Biochemist: The target is a putative hydrolase from Eubacteriales: MVKAVVFDLDDTLISERQYIESGFKVVSKFIGDKYNLDNDIVFECMNMLFEESSKEVFNRVLDSFKIKYSKEELLYLIKVYREHTPEIEFFDDVIPTLEMLREKGMKLGIITDGYKETQSRKIEVLKCKELFDEIIITDEFGREFWKPHEKSYKSIAERLGVKLNEMIYVGDNVAKDFVTANELGIATINVNRKSGMYKINRVDRKFLAKYKLNNISDIFDMLFNTI

The starting nanobody is: EVQLVESGGGLVQPGRSLTLSCAASGFDLSDYLQTWYRQAPGKQRELVAFIHEDRARSADSVKGRFTISRDNAKNSIYLQMNSLRPEDTALYYCAALRLVGGKKSEGTRYWGQGTQVTVSS

Backbone model:
Amino acid sequence: MVKAVVFDLDDTLISERQYIESGFKVVSKFIGDKYNLDNDIVFECMNMLFEESSKEVFNRVLDSFKIKYSKEELLYLIKVYREHTPEIEFFDDVIPTLEMLREKGMKLGIITDGYKETQSRKIEVLKCKELFDEIIITDEFGREFWKPHEKSYKSIAERLGVKLNEMIYVGDNVAKDFVTANELGIATINVNRKSGMYKINRVDRKFLAKYKLNNISDIFDMLFNTI
Amino acid sequence: EVQLVESGGGLVQPGRSLTLSCAASGFDLSDYLQTWYRQAPGKQRELVAFIHEDRARSADSVKGRFTISRDNAKNSIYLQMNSLRPEDTALYYCAALRLVGGKKSEGTRYWGQGTQVTVSS
């Protein structure tokens, strides 16, 4: 009997692209103000370069405008990005589904990878502590404990007071979200978000979720509505 | 002499298309970042589209509807505007900006005088 539903955050409950663009707006404003450039041009160039490659975007933006910069200046841009207050929101189906699951007595949790500071700010602005019973940012354990490491799955089950076979894990990323959960006997759901950034489908079957749904709302019907 | 001249504006019905042109004289546009801006009455000027290092991009507000392009042989840039809406009504400007070594004061920027686009039934 399922007693808990645990979610990934990025590209499951929120758009990671929306978060990235939120940060790019703040960094582009900093760059534009400092170098007397049009903030919108810097922002759009940053997005354009990011779409070509996610690596070293700030370096490449500065290079494209022929701006000379020190390592210290680059690190400061990264700091501005990491410390910004995100302009993000849940996908439309999230809040209604959480309310319905809670009405049925489900425990609700989050397991999220990412830099501690970054993920903490997302959790704060989304008010996740008011919506979920337990939240694990895997970086608080250390980088080596990010998914697919088993620690977060075992830890959140313990904090929620449920057995691993009483828990469902919902994510989007076949590379890391499901293999360990499957091995631990946790039921797994892959939610197909059209806007997701990591759409890799050619993997060994052990990396696939047991179920694949198009919307978070389908979880409720799967669990409680068999008619 | 150095100048940018916009053309192609006018009155158009909603849902229709227009192509704006911007011709440069006195300098080579390919050496610059090229942009289209627009300014509606009572609003701030906003970026519409740009070309930088042969990469073209339209702003989110017009993405999928407006496309910037360049013809180096004619030393001109264009803005193809499709599916026009009343909120696209604005004075449209082209601009070219040369950045020199990341120093703010060393940039050279040229502006056109603007061409009016009015979308109305």

Structural biologist: Every structure and binding effect we discuss is computed, not measured.

Biochemist: Numbering each chain sequentially, what does the binder mutation Gly107Ala do?

Structural biologist: It is expected to help, and becomes the baseline. Neither residue at this CDR3 position steadily touches the target, so contacts don't explain the gain. Alanine may restrain the loop.

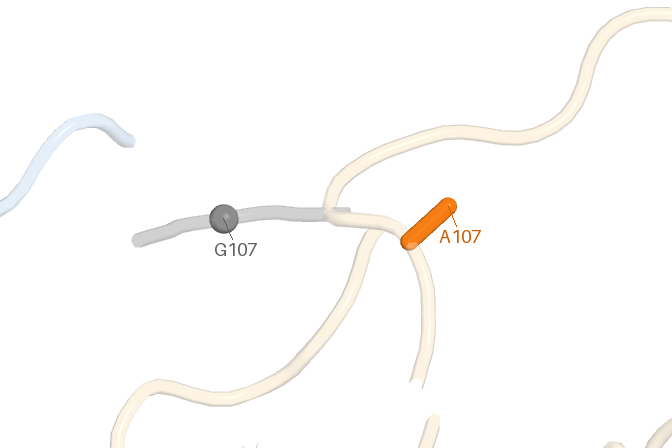
Gly107Ala, old binder overlaid on the new pose, with the old side chain gray and the new orange; target residues, blue elsewhere, are too distant to draw. Each close-up shows one of several predicted models, with close polar atoms joined by dashes; the discussion ignores those that don't recur across predictions.

Biochemist: What about His52Leu/Val100Pro?

Structural biologist: Predicted binding is stronger, and both are kept. In CDR2, Leu52 trades histidine's hydrogen bond to the target's Ser64 backbone for added packing against Cys45 and Phe65. In CDR3, Pro100 loses a backbone hydrogen bond to target Phe65 but rests against it, Leu37 and Ile67. Both plausibly suit this hydrophobic patch, though their effects can't be separated.

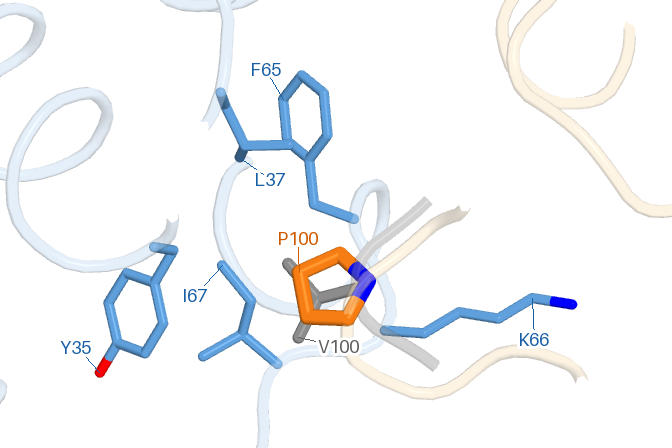
Val100Pro beside target Tyr35, Leu37, Phe65 and Ile67.

Biochemist: And Arg57Ser/Leu97Ile/Ser105Gly?

Structural biologist: A predicted gain, making this the baseline. In CDR2, Ser57 replaces salt bridges to target Glu44 and Glu51 with a hydrogen bond to Glu44. In CDR3, Ile97 makes no lasting contact and Gly105 only grazes target Tyr35. However, binder Pro100 and Glu106 now pack against that tyrosine, so the loop may settle better.

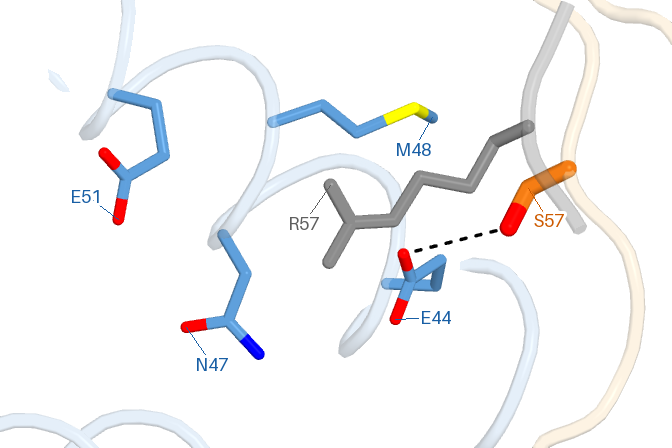
Arg57Ser with target Glu44, Asn47, Met48 and Glu51.

Biochemist: How does Leu33Glu/Gly101Tyr/Arg109Leu fare?

Structural biologist: It is predicted to impair binding severely. No reliable pose emerges, so explanations are tentative. In CDR1, Glu33 puts a charge where leucine met target Ile41. In CDR3, Leu109 cannot reproduce arginine's polar bonds to target Asn36 and Asp38, and Tyr101 adds bulk.

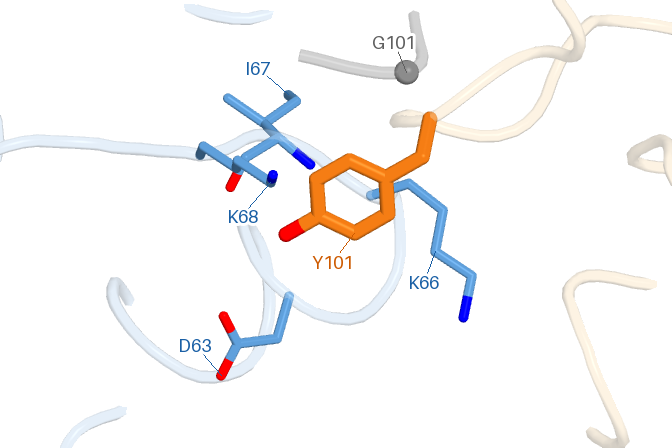
Gly101Tyr overlaid on the earlier pose, near target Asp63, Lys66, Ile67 and Lys68.

Biochemist: What happens with Leu52Arg/Leu99Phe?

Structural biologist: A large predicted loss, with a different pose. Both binder leucines lay against target Phe65. Now Arg52 pairs with target Glu52, and CDR3's Phe99 meets target Cys45. Leaving the Phe65 patch may be the cost.

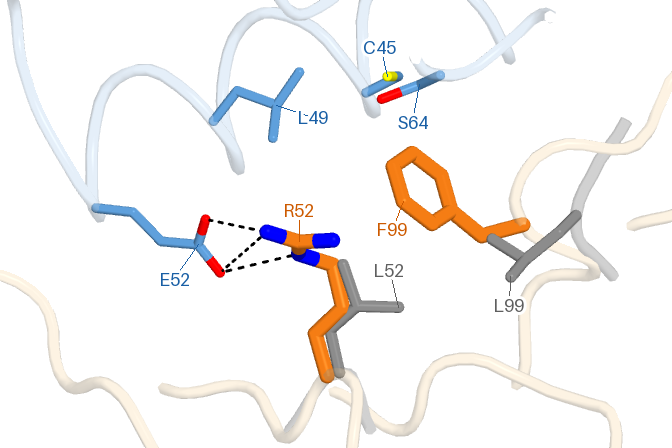
Leu52Arg/Leu99Phe, old binder overlaid on the new pose, with target Cys45, Leu49, Glu52 and Ser64.

Biochemist: And Leu52Tyr/Glu53His/Arg109Tyr?

Structural biologist: Predicted binding is about the same, so the baseline stays. Tyr52 hydrogen-bonds to the target's Ser64 backbone but leaves Phe65, and His53 loses glutamate's marginal contacts. Tyr109 swaps the salt bridge with target Asp38 for a bond to its backbone, while binder Asp31 pairs with target Lys66. These exchanges may cancel.

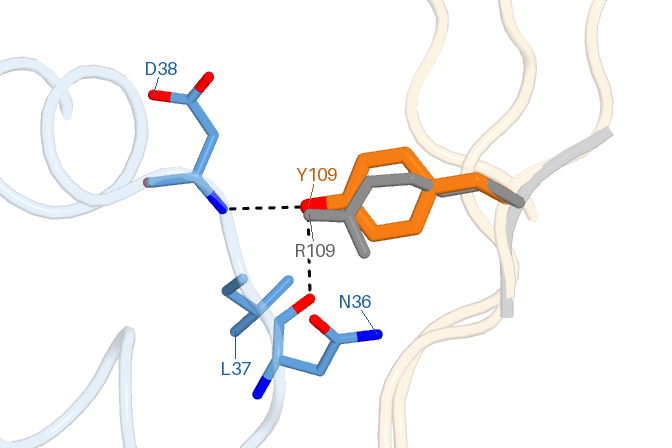
Arg109Tyr with target Asn36, Leu37 and Asp38.

Biochemist: What of Leu33Trp/Leu52Tyr/Gly101Leu?

Structural biologist: This mutant is expected to hurt. The binder sits differently: position 33 moves from target Ile41 to Cys45, Met48 and Leu49, Tyr52 keeps only target Ser64, and Leu101 reaches target Leu37, Ile41 and Phe65. Perhaps the combined bulk doesn't fit the original arrangement.

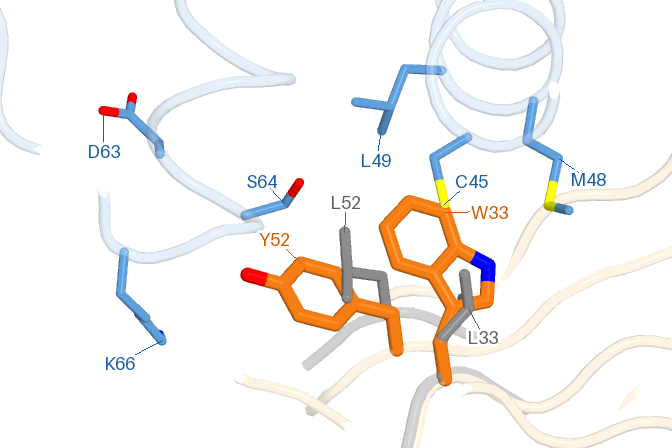
Leu33Trp/Leu52Tyr, old binder overlaid on the new pose, with target Cys45, Met48, Leu49 and Ser64.

Biochemist: How about Lys103Asp/Glu106Arg?

Structural biologist: Essentially no predicted change, and neither is kept. In CDR3, Asp103 loses lysine's packing against target Lys68 and Tyr69. Arg106 stays against target Tyr35 and Asn36, adding hydrogen bonds to the backbone of Asp33 and Lys34. The two charge reversals seem tolerated together.

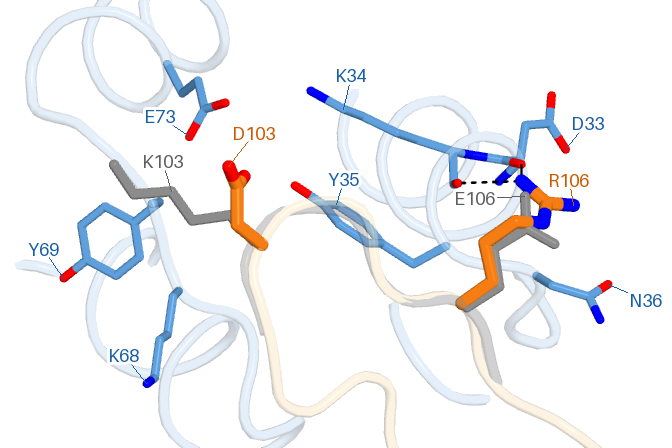
Lys103Asp/Glu106Arg with target Asp33, Lys34, Tyr35, Asn36, Lys68 and Tyr69.

Biochemist: And Ser57Lys/Ala107Ser?

Structural biologist: Predicted binding is weaker, although Lys57 forms a salt bridge with target Glu44. Ser107 retains the backbone hydrogen bond that alanine by now makes with target Tyr35, but loses its packing against Leu37. Binder Glu106 also loses its packing. A polar residue at 107 may unsettle the loop, though either mutation could be responsible.

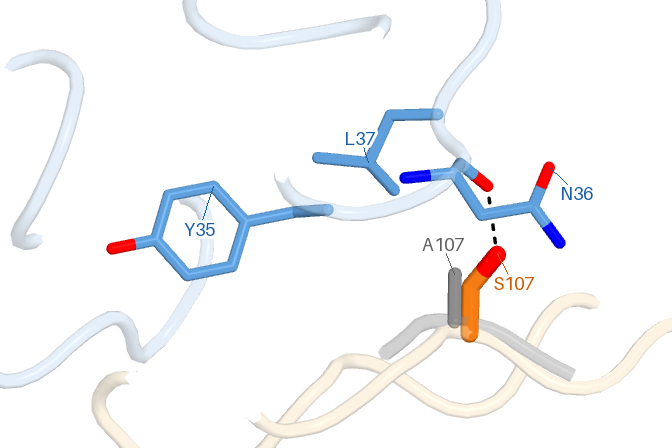
Ala107Ser with target Tyr35, Asn36 and Leu37.

Biochemist: What does Ala56Val/Pro100Glu do?

Structural biologist: It is predicted to impair binding. CDR2's position 56 only brushes target Met48 either way, whereas Glu100 gives up proline's contacts with target Tyr35, Leu37 and Ile67. A carboxylate probably suits that nonpolar surface poorly, but its effect isn't isolated.

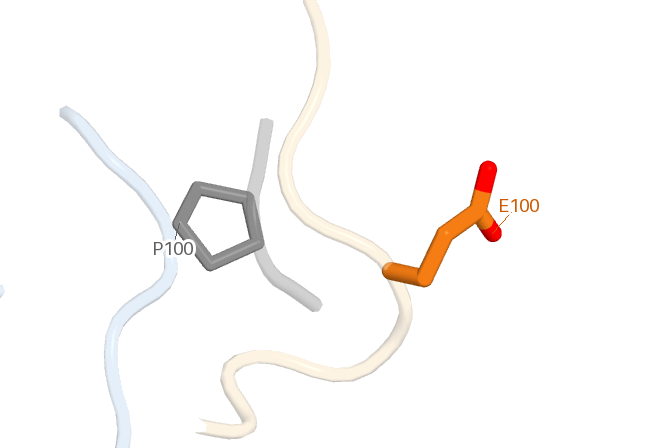
Pro100Glu, old binder overlaid on the new pose, with no target residue close enough to draw.

Biochemist: And Arg55Gln/Gly101Leu?

Structural biologist: Predicted binding is far weaker. CDR2's Arg55 paired with target Glu52 and lay against Met48, while neutral glutamine hardly reaches either. Binder Ser57 also lets go of target Glu44, and Leu101 finds no stable partner. Losing the salt bridge may loosen CDR2, though replacing the glycine could matter too.

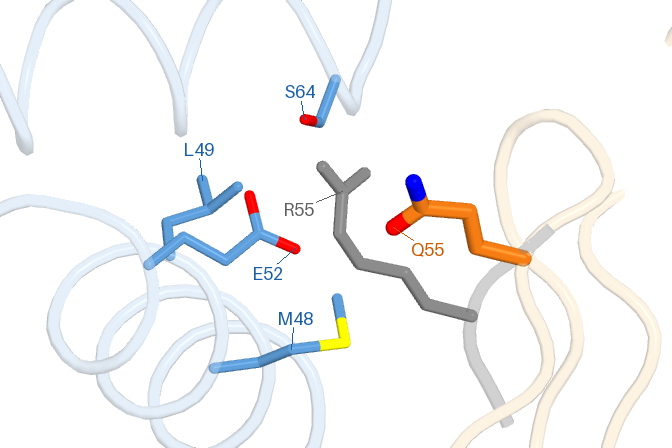
Arg55Gln with target Met48, Leu49, Glu52 and Ser64.

Biochemist: What about Pro100Val/Lys103Ala/Glu106Pro?

Structural biologist: A predicted loss. All three positions lose their packing, and binder Ala107 detaches from target Tyr35, Asn36 and Leu37. Removing one proline and introducing another plausibly reshapes CDR3.

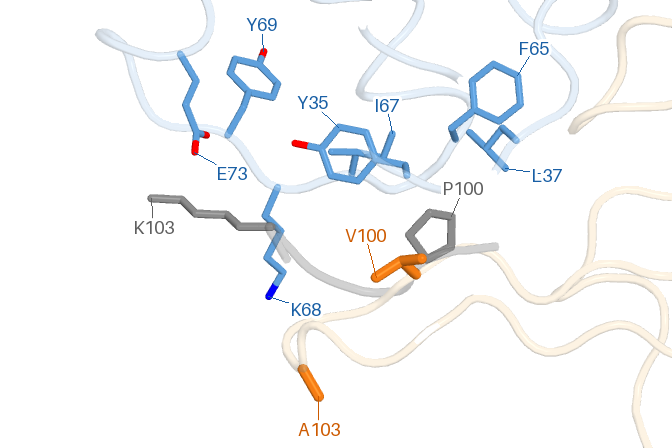
Pro100Val/Lys103Ala with target Tyr35, Leu37, Ile67, Lys68 and Tyr69.

Biochemist: How does Phe50Lys/Pro100Leu/Gly102Tyr fare?

Structural biologist: It is expected to hurt badly, and yields no trustworthy pose. CDR2's Phe50 covered target Ile41, Glu44 and Met48, a largely nonpolar surface that lysine may suit poorly. The other two mutations could also distort CDR3.

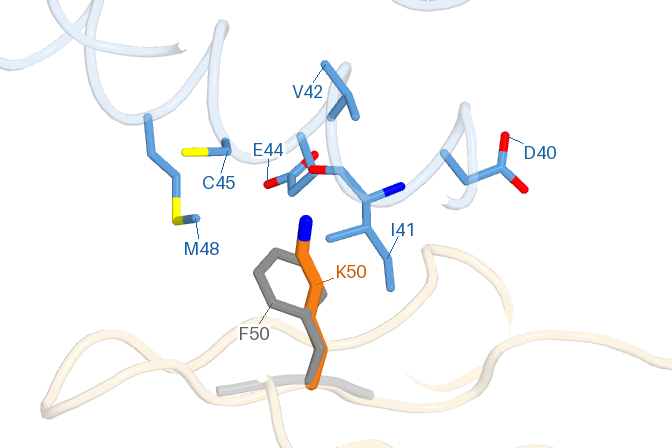
Phe50Lys overlaid on the earlier pose, near target Ile41, Glu44, Cys45 and Met48.

Biochemist: And Lys103Ser?

Structural biologist: Predicted binding holds level, and the baseline stands. Lysine's packing against target Lys68 and Tyr69 gives way to glancing contacts, suggesting that it contributes little.

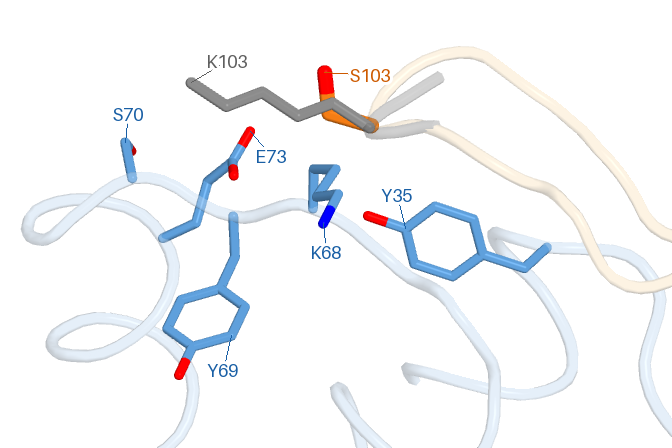
Lys103Ser with target Tyr35, Lys68, Tyr69 and Glu73.

Biochemist: What happens with Leu33Ile/Arg109Tyr?

Structural biologist: The pair is predicted to improve binding and joins the baseline. Ile33 keeps target Ile41 and adds Phe65. Tyr109 gives up the salt bridge to target Asp38 but hydrogen-bonds to the backbone there and at Asn36. Binder Leu47 also regains target Asp40. Tyr109 appeared earlier in a neutral mutant, hinting that isoleucine's shape matters, but neither mutation is tested alone.

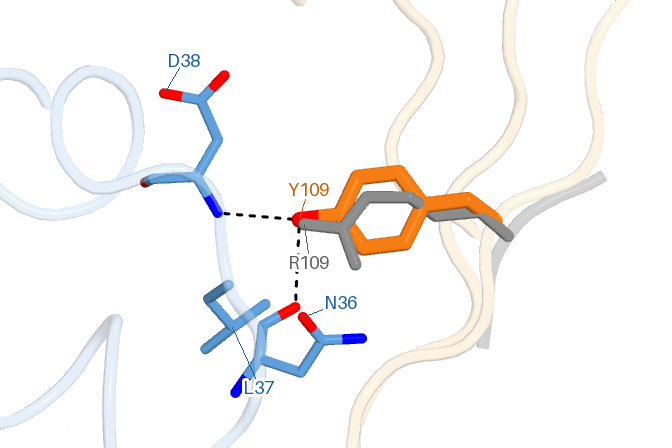
Arg109Tyr beside target Asn36, Leu37 and Asp38.

Biochemist: And Gly105Ile?

Structural biologist: No appreciable change is predicted, so glycine stays. Both residues merely skim target Tyr35, and the larger side chain apparently finds nothing more to grip.

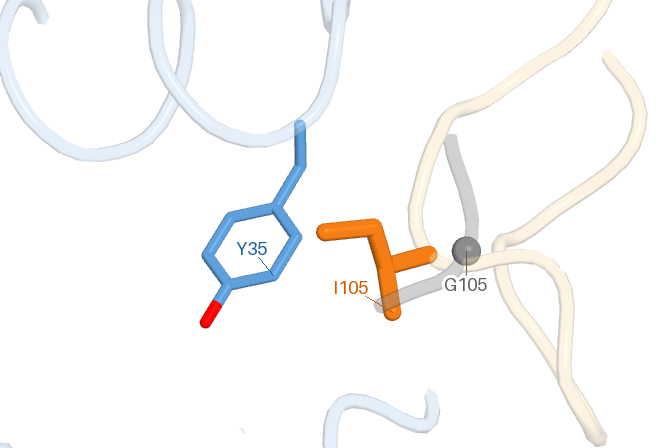
Gly105Ile near target Tyr35.

Biochemist: Which design comes out best?

Structural biologist: The one carrying Leu33Ile/His52Leu/Arg57Ser/Leu97Ile/Val100Pro/Ser105Gly/Gly107Ala/Arg109Tyr, with a confidently modelled interface and much stronger predicted binding than the start: EVQLVESGGGLVQPGRSLTLSCAASGFDLSDYIQTWYRQAPGKQRELVAFILEDRASSADSVKGRFTISRDNAKNSIYLQMNSLRPEDTALYYCAAIRLPGGKKGEATYYWGQGTQVTVSS

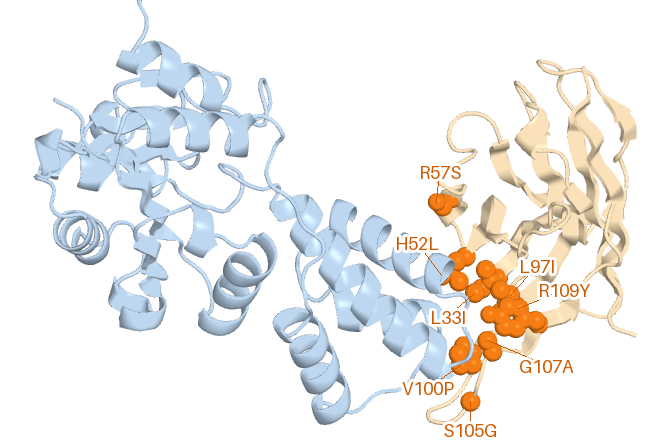
The final complex, target pale blue and binder pale orange, with mutated side chains as orange spheres.

Biochemist: So what does this target want from a binder?

Structural biologist: The predictions favor nonpolar side chains over its hydrophobic surface: binder Ile33 and Phe50 on target Ile41, binder Leu52 and Leu99 on target Phe65, and binder Pro100 and Ala107 on target Leu37.

Around these, they favor polar partners: positive Arg55 for target Glu52, small hydrogen-bonding Ser57 for target Glu44, and framework Tyr37 with CDR3's Tyr109 for the target's Asn36–Asp38 loop. Binder positions 103 and 105 look tolerant.

They disfavor charge at binder positions 33, 50, 52 and 100, bulk at 101, and losing Arg55 or Pro100, although each of those warnings comes from mutants with several changes.